# Editing a minibinder against a DUF6314 domain-containing protein

The target was a DUF6314 domain-containing protein.

Target sequence: MTRMLESEDFKGHWRLSRVITDRLSNQTGRLSGTAEFQDVGAGRLLYIEEGELRFGNAPPMAAKRQYLWLFHAGGVDVQFEDETAFHSFTPAGRPRGTDHPCGADIYQVQYDFSVWPEWQASWQVSGPRKDYTSVSQYRR

Starting binder sequence: RRRRRLVRSVPTLWYDEDTRRYYIVVLRRYEYDDDRGRRRRLYEFEKYEYDPRRGRRRLVGRYIIDASFISENAYVEKGRQVVSIDPQPPR

This is the structural model for those sequences.
């Protein structure tokens, strides 16, 4: 039986590392930084990630991203910062989130919570102008 | 070369408090079709050290970002290149 994680389990700071494999440019990106979940009430956490992105021969760049995670009895709804829908998942085991179509692009996610408090999010993204995978690892 | 088309060019002047130097950063956005006919976006960042007393600038960095995991909202902030990681809300 796999435990359902709650908002309290995610709250606070996480060390973040990510490897991005971009098949259109045949390059690998690496990001290192932090993610934070801040309680903003009503079962909602503000997800904030900040890091340093390296790829190709470019100097390191600042990289930033924010989402909202809405915890409820049925699972977690993830929204973009303007509150439009992104995807949903069940916070237990190795859930597959709902697909996110955006125009002709499709975003597919697999989470892994099985070795909590370390957890992982894996994305596959494909479309006419996008073709990459991304693996993010989180630890305290 | 006509391989890529310039869509936008935005120069920005910035004083970096850490280095105590002025910089001019020029962000250029290009469009091109790749070998498979896919329409791509390419960003070019040029960073110049700027001497305001003499009105001179010296190129200190140039690089190109052509990667599909970077969203269309790449920009310059405080003399540093900032990229948004895909996906972002539609514009």
């Amino acid at each position: 039986m796999t435990r359902m994680l709650e908002s309290e389990d995610f709250k606070g700071h996480w060390r973040l590392s990510r490897v991005i494999t971009d098949r259109l440019s045949n390059q690998t990106g690496r990001l290192s930084g932090t993610a934070e979940f801040q309680d903003v009430g009503a079962g909602r956490l503000l997800y904030i990630e900040e890091g340093e992105l390296r790829f190709g021969n470019a100097p390191p760049m600042a990289a930033k991203r924010q989402y909202l995670w809405l915890f409820h009895a049925g699972g977690v709804d993830v929204q973009f910062e303007d509150e439009t829908a992104f995807h949903s998942f069940t916070p237990a085991g190795r859930p597959r989130g709902t697909d996110h179509p955006c125009g002709a692009d499709i975003y597919q996610v697999q989470y892994d919570f099985s070795v909590w408090p370390e957890w992982q999010a894996s994305w596959q993204v494909s479309g006419p102008r996008k073709d990459y995978t991304s693996v993010s690892q989180y630890r305290r | 070369r006509r391989r890529r088309r310039l869509v936008r060019s935005v120069p920005t002047l910035w004083y970096d408090e850490d280095t105590r130097r002025y910089y001019i950063v020029v962000l250029r956005r290009y469009e091109y079709d790749d070998d498979r006919g896919r329409r791509r976006r390419l960003y070019e960042f040029e960073k110049y050290e700027y001497d305001p007393r003499r009105g001179r600038r010296r190129l200190v960095g140039r690089y190109i970002i052509d990667a599909s995991f970077i969203s269309e909202n790449a920009y310059v902030e405080k003399g540093r290149q900032v990229v948004s990681i895909d996906p972002q809300p539609p514009r």

All structures and binding effects described here were predicted by computation, not measured.

## Variant 1: p.Arg39Phe, p.Arg40Thr, p.Pro87Ile and p.Gln88Lys

On the binder's third strand, Arg39 lay against target Arg129, and Arg40 against target Leu24. In a binder loop, Pro87 touched target Phe80, Phe86 and Tyr107 and hydrogen-bonded through its backbone to Tyr67, while binder Gln88 only grazed the surface.

Computed binding went down, and the starting design was kept. No reliable pose emerged, so the loss could not be traced to any one edit.

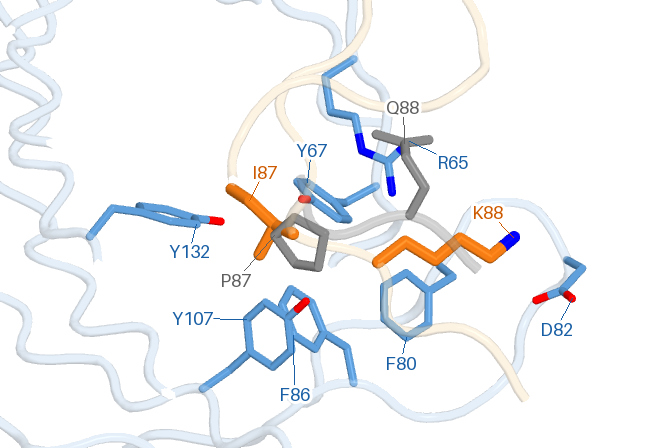
Binder edits p.Pro87Ile and p.Gln88Lys near target Tyr67, Phe80 and Tyr107, with old side chains gray, new ones orange and target residues blue. In every panel, a dashed line is a polar contact in that particular model; the text follows the consensus of the predictions, so the two can differ.

## Variant 2: p.Tyr63Leu

Binder Tyr63, on the fourth strand, rested on target Ala58 and Pro59. Leucine left computed binding about the same and was not adopted. The pose was too uncertain to show whether it replaced those contacts.

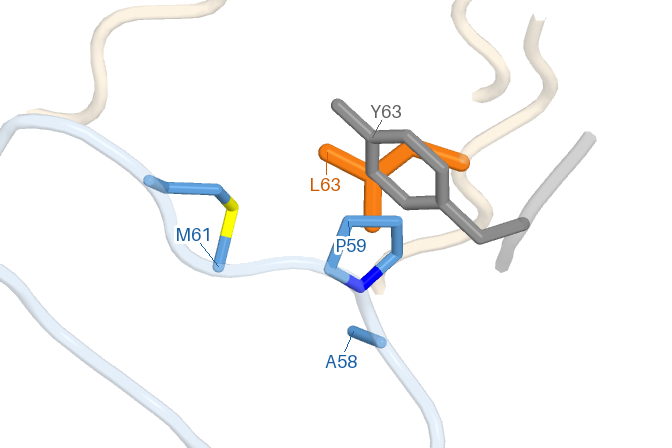
Binder edit p.Tyr63Leu beside target Ala58, Pro59 and Met61.

## Variant 3: p.Lys47Arg, p.Tyr75Trp, p.Asp86Gly and p.Gln88Glu

Binder loop residue Asp86 formed a salt bridge with target Lys130 and hydrogen bonds with Arg65, Tyr107 and Tyr132. Binder strand residues Lys47 and Tyr75 had no stable partners, and Gln88 made only glancing contact.

Computed binding went up sharply, making this the best design so far. Gly86 and Glu88 only skimmed the target, and Arg47 and Trp75 made no steady contact. Elsewhere, binder Ser84 gained a hydrogen bond to the target Lys64 backbone and binder Ser68 met target Leu24, though some hydrophobic contacts disappeared. Glycine may have relaxed the loop or avoided the cost of burying a charge, but no edit was tested alone.

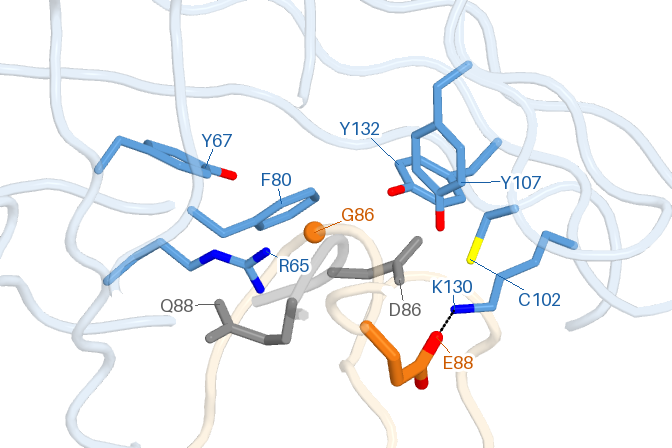
Binder edits p.Asp86Gly and p.Gln88Glu near target Arg65, Phe80, Lys130 and Tyr132.

## Variant 4: p.Ser71Tyr

Binder loop residue Ser71 brushed target Arg65. With tyrosine, computed binding held level, so serine stayed. The ring found no lasting partner, and a new salt bridge between binder Arg80 and target Glu52 brought no evident benefit.

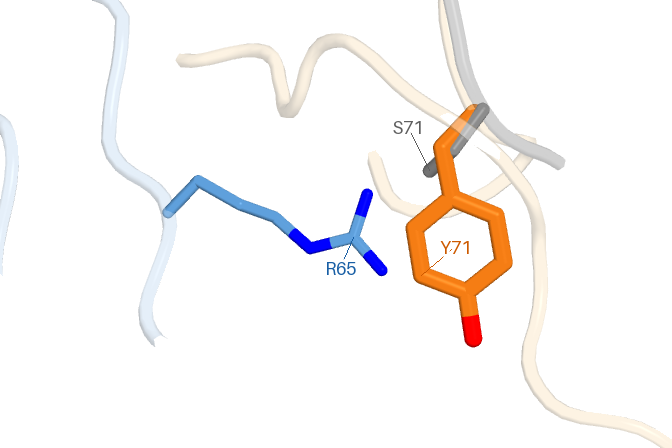
Binder edit p.Ser71Tyr near target Arg65.

## Variant 5: p.Phe69Ala

From the same binder loop, Phe69 pressed against target Ile20, Asp22, Leu53, Phe55 and Tyr132.

Computed binding went up with alanine, and the edit was carried forward. Ala69 still touched target Tyr132 and gained a backbone hydrogen bond to Asp22, while binder Ile70 settled onto target Phe55. Removing the ring probably let the loop sit better, a reminder that an extensively contacting side chain can still be a poor fit.

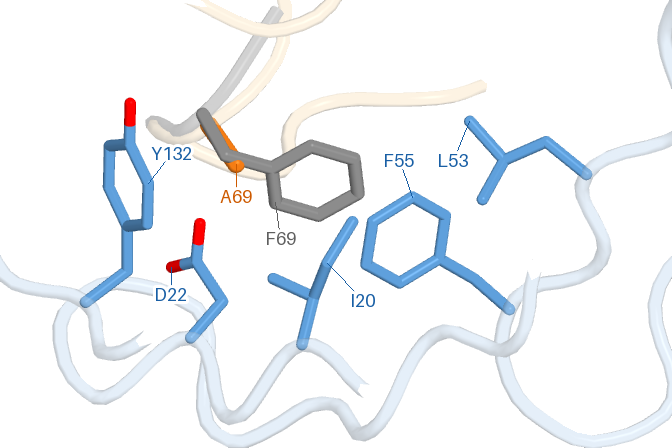
Binder edit p.Phe69Ala among target Ile20, Asp22, Leu53, Phe55 and Tyr132.

## Variant 6: p.Arg40Pro

Binder Arg40 leaned on target Leu24. Proline sent computed binding down and was discarded. That contact vanished, as did one between binder Trp75 and target Lys64. Proline lacks both arginine's reach and a backbone NH, so it may also have disturbed the strand.

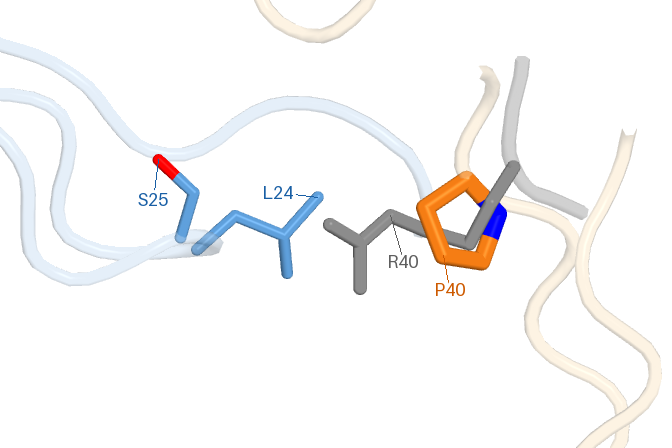
Binder edit p.Arg40Pro beside target Leu24 and Ser25.

## Variant 7: p.Ile70Val

Binder loop residue Ile70 lay against target Phe55. Shortening it to valine made little difference to computed binding, and isoleucine remained. Val70 lost that packing but made a backbone hydrogen bond to target Lys130, perhaps an even exchange.

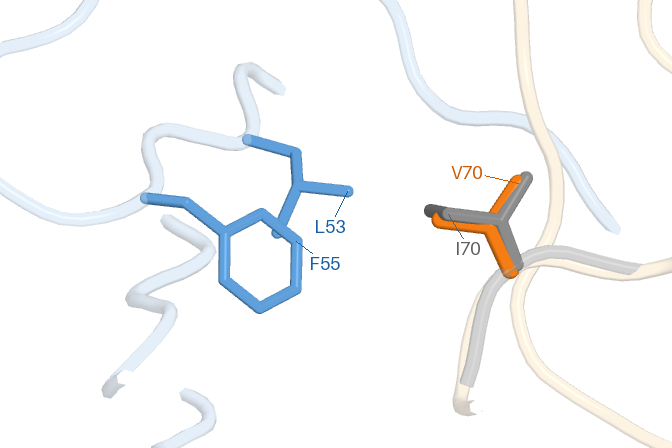
Binder edit p.Ile70Val near target Leu53 and Phe55.

## Variant 8: p.Arg40Met, p.Ala67Phe, p.Trp75Asp and p.Ser84Gln

Binder Arg40 and Trp75 touched target Leu24 and Lys64, respectively. In the binder's loops, Ala67 met target Asp22 and Phe55, and Ser84 hydrogen-bonded to target Lys64 and Arg65.

Computed binding went down steeply, and all four edits were dropped. Met40 shifted to target Arg129, Asp75 lost contact, and Gln84 touched target Arg65 without serine's hydrogen bonds. Phe67 additionally reached target Ile20 and Gln27. Loop crowding or the lost bonds could have contributed, but their effects were inseparable.

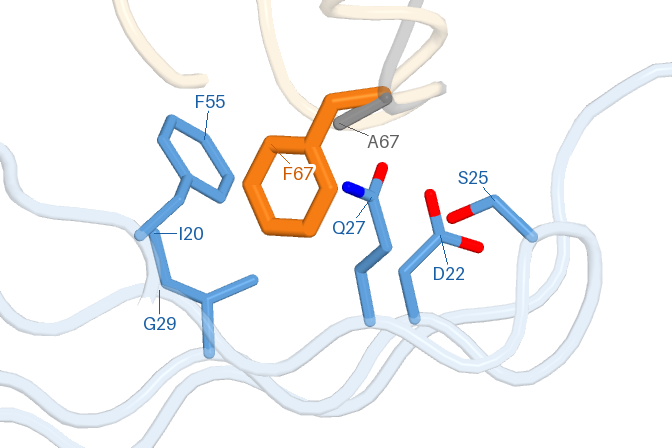
Binder edit p.Ala67Phe among target Ile20, Asp22, Gln27 and Phe55.

## Variant 9: p.Glu77Arg

Glu77, on the binder's fifth strand, formed a salt bridge with target Lys64. Reversing its charge drove computed binding far down, so glutamate stayed. There was no dependable pose, but an attraction had plausibly become a repulsion.

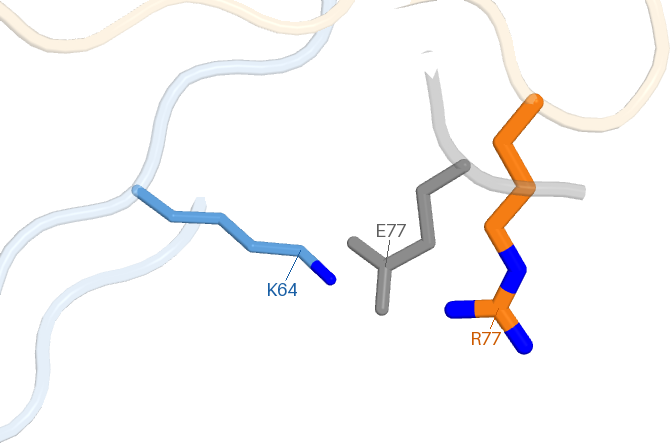
Binder edit p.Glu77Arg near target Lys64.

## Variant 10: p.Arg38Ala, p.Tyr63Glu, p.Asp66Glu and p.Pro89Ala

Binder strand residues Arg38 and Tyr63 rested on target Leu24 and Pro59, respectively. In the binder's loops, Asp66 hydrogen-bonded to target Gln27, and Pro89 grazed target Phe80.

Together the edits took computed binding a long way down, and none was kept. Both alanines lacked steady contacts, Glu63 moved to target Asn57 and Ala58, and the Glu66 backbone bonded to target Ser25 and Gln27. Binder Phe45 replaced Ile65 against target Met61. A charge beside this nonpolar patch may have been costly, though the other edits could equally have mattered.

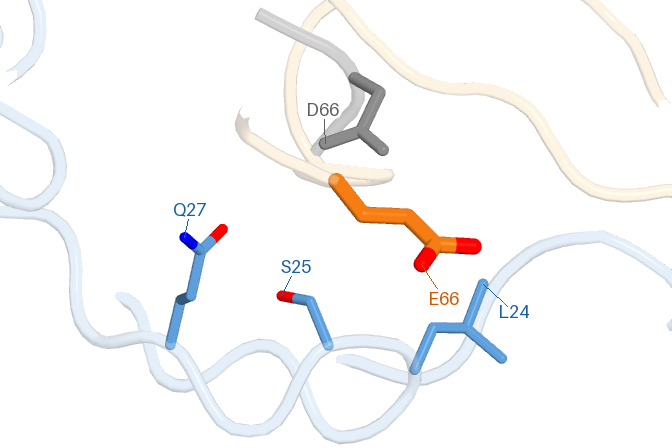
Binder edit p.Asp66Glu beside target Leu24, Ser25 and Gln27.

## Variant 11: p.Ala69Gln

Binder Ala69 touched target Tyr132 and bonded through its backbone to Asp22. Computed binding went down with glutamine, which was set aside. Only faint contacts remained there, and binder Ser68 lost its backbone bond to target Lys130. Like phenylalanine, glutamine seemed too large for the loop to seat well.

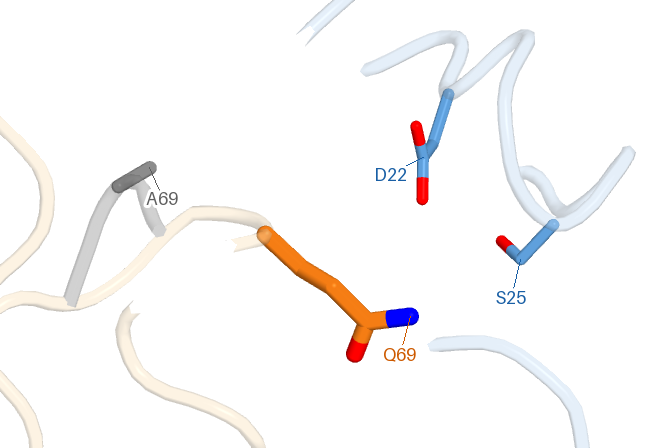
Binder edit p.Ala69Gln near target Asp22 and Ser25, with the old binder overlaid on the new pose.

## Variant 12: p.Asp66Pro, p.Ala69Gly, p.Ser84Phe and p.Pro90Ile

All four positions lay in binder loops. Asp66 hydrogen-bonded to target Gln27, Ala69 to target Asp22, and Ser84 to target Lys64 and Arg65, while Pro90 touched target Phe80 and Thr84.

Computed binding went down heavily, leaving the best design so far unchanged. Altered loop flexibility was a possible cause, but without a trustworthy pose the contacts offered no explanation.

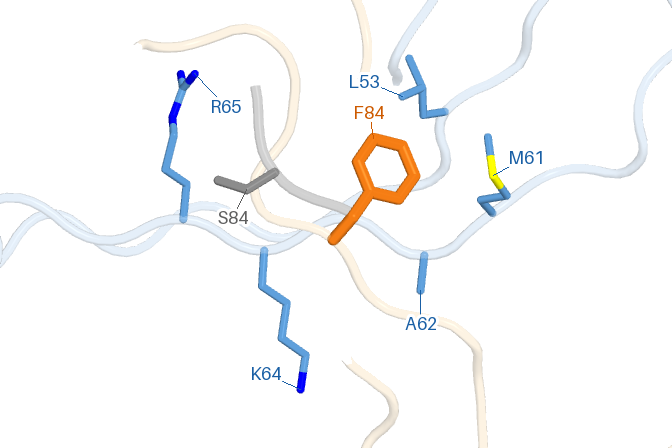
Binder edit p.Ser84Phe near target Leu53, Lys64 and Arg65.

## Variant 13: p.Ala67His

Binder Ala67 nestled against target Asp22 and Phe55. Histidine brought computed binding down and was not retained. It kept the target Phe55 contact and hydrogen-bonded to Ser25 but left Asp22, suggesting that the new bond did not make up for alanine's close fit.

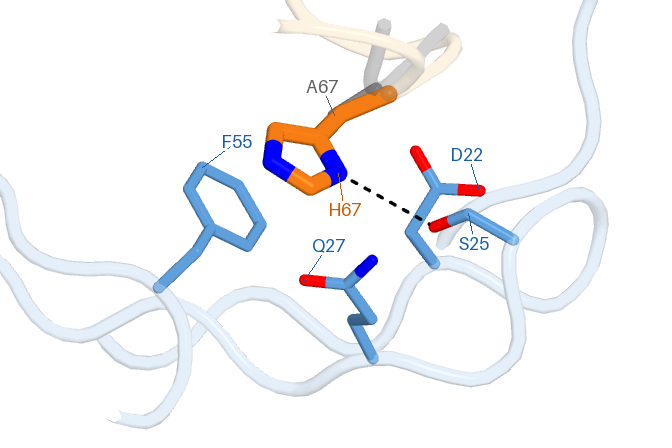
Binder edit p.Ala67His among target Asp22, Ser25, Gln27 and Phe55.

## Variant 14: p.Gln81Met

Gln81, on the binder's sixth strand, paired backbone to backbone with target Ala62. Computed binding went up with methionine, giving a new best design so far.

Met81 preserved the pairing and, along with binder Ile70, gained contact with target Met61. A flexible, nonpolar side chain probably suited that hydrophobic neighbor well enough to outweigh hydrogen bonds lost at binder Ser68 and Ser84.

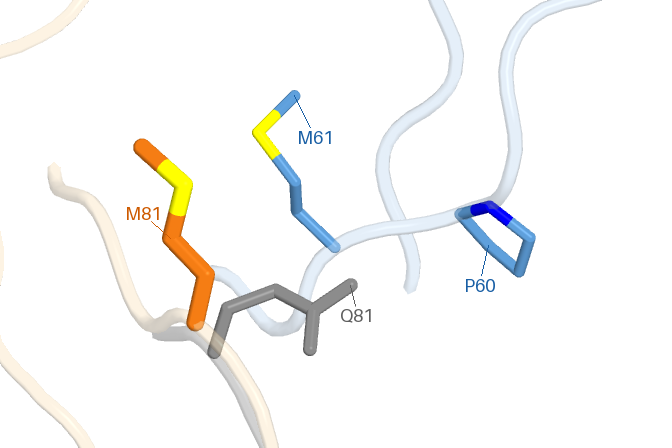
Binder edit p.Gln81Met beside target Pro60 and Met61.

## Variant 15: p.Arg41Ile

Arg41, on the binder's third strand, sat near the likewise positive target Lys130. Computed binding was essentially unchanged by isoleucine, so arginine stayed. Ile41 had no steady partner, although binder Ser68 gained contacts with target Lys130. Any repulsion had presumably been mild.

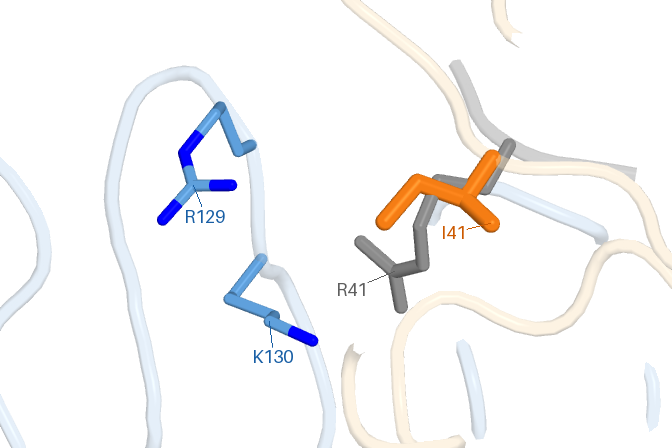
Binder edit p.Arg41Ile near target Arg129 and Lys130.

## Variant 16: p.Ala67Val

Valine replaced binder Ala67, which still touched target Asp22 and Phe55. Computed binding went down, and alanine was kept. Val67 met target Phe55 and Met61 but not Asp22, and binder Arg40 lost its hold on target Leu24. As with the other larger residues here, bulk probably displaced the loop.

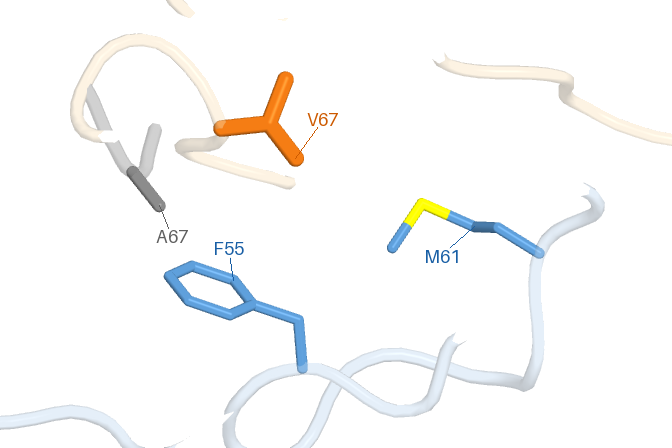
Binder edit p.Ala67Val near target Phe55 and Met61, with the old binder overlaid on the new pose.

## Variant 17: p.Ile65Thr, p.Met81Val, p.Ser84Glu and p.Pro89Val

Binder strand residues Ile65 and Met81 both touched target Met61. Binder Ser84 bonded to the target Lys64 backbone, and binder Pro89 lay on target Phe80.

Computed binding stayed about level, and the edits were not adopted. Thr65 and Val81 lost contact with target Met61, while Glu84 formed a salt bridge with target Arg65 and Val89 still met target Phe80. Gains and losses may have cancelled.

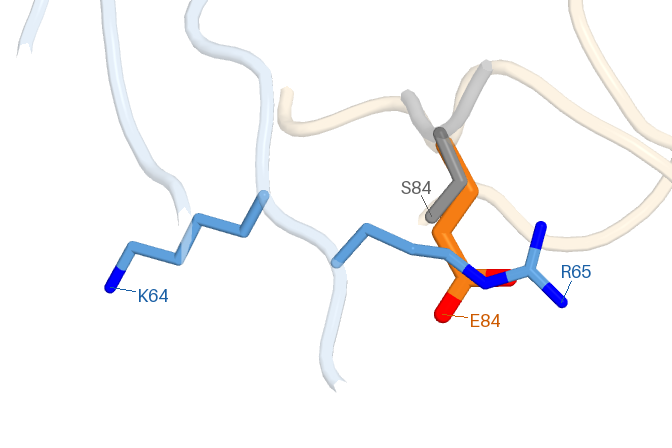
Binder edit p.Ser84Glu beside target Lys64 and Arg65.

## The final design and what the target wants

Variant 14 was the best overall, with computed binding far above the start. It carried p.Lys47Arg, p.Phe69Ala, p.Tyr75Trp, p.Gln81Met, p.Asp86Gly and p.Gln88Glu.

Final binder sequence: RRRRRLVRSVPTLWYDEDTRRYYIVVLRRYEYDDDRGRRRRLYEFERYEYDPRRGRRRLVGRYIIDASAISENAWVEKGRMVVSIGPEPPR

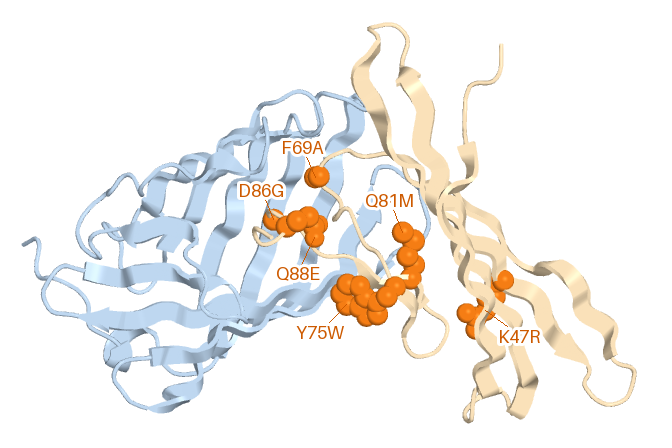
The final complex, with the target pale blue, the binder pale orange and side chains that differ from the start as orange spheres.

The predictions favored a binder strand at positions 81 to 83 that paired with the backbone of target Ala62 and Lys64. Around it, they favored nonpolar side chains against target Met61, notably binder Met81, and an acidic residue at binder 77 opposite target Lys64.

In the binder loop over target Asp22 and Phe55, alanine fared best at 67 and 69, flanking the hydrogen-bonding Ser68. Binder Arg38 and Arg40 covered target Leu24, and binder Pro87 lay among target Phe80, Phe86 and Tyr107. Glycine at binder 86 belonged to the largest predicted gain, though its own share remained unknown.

The predictions argued against side chains larger than alanine at binder 67 or 69, proline at 40 and, especially, a positive charge at 77.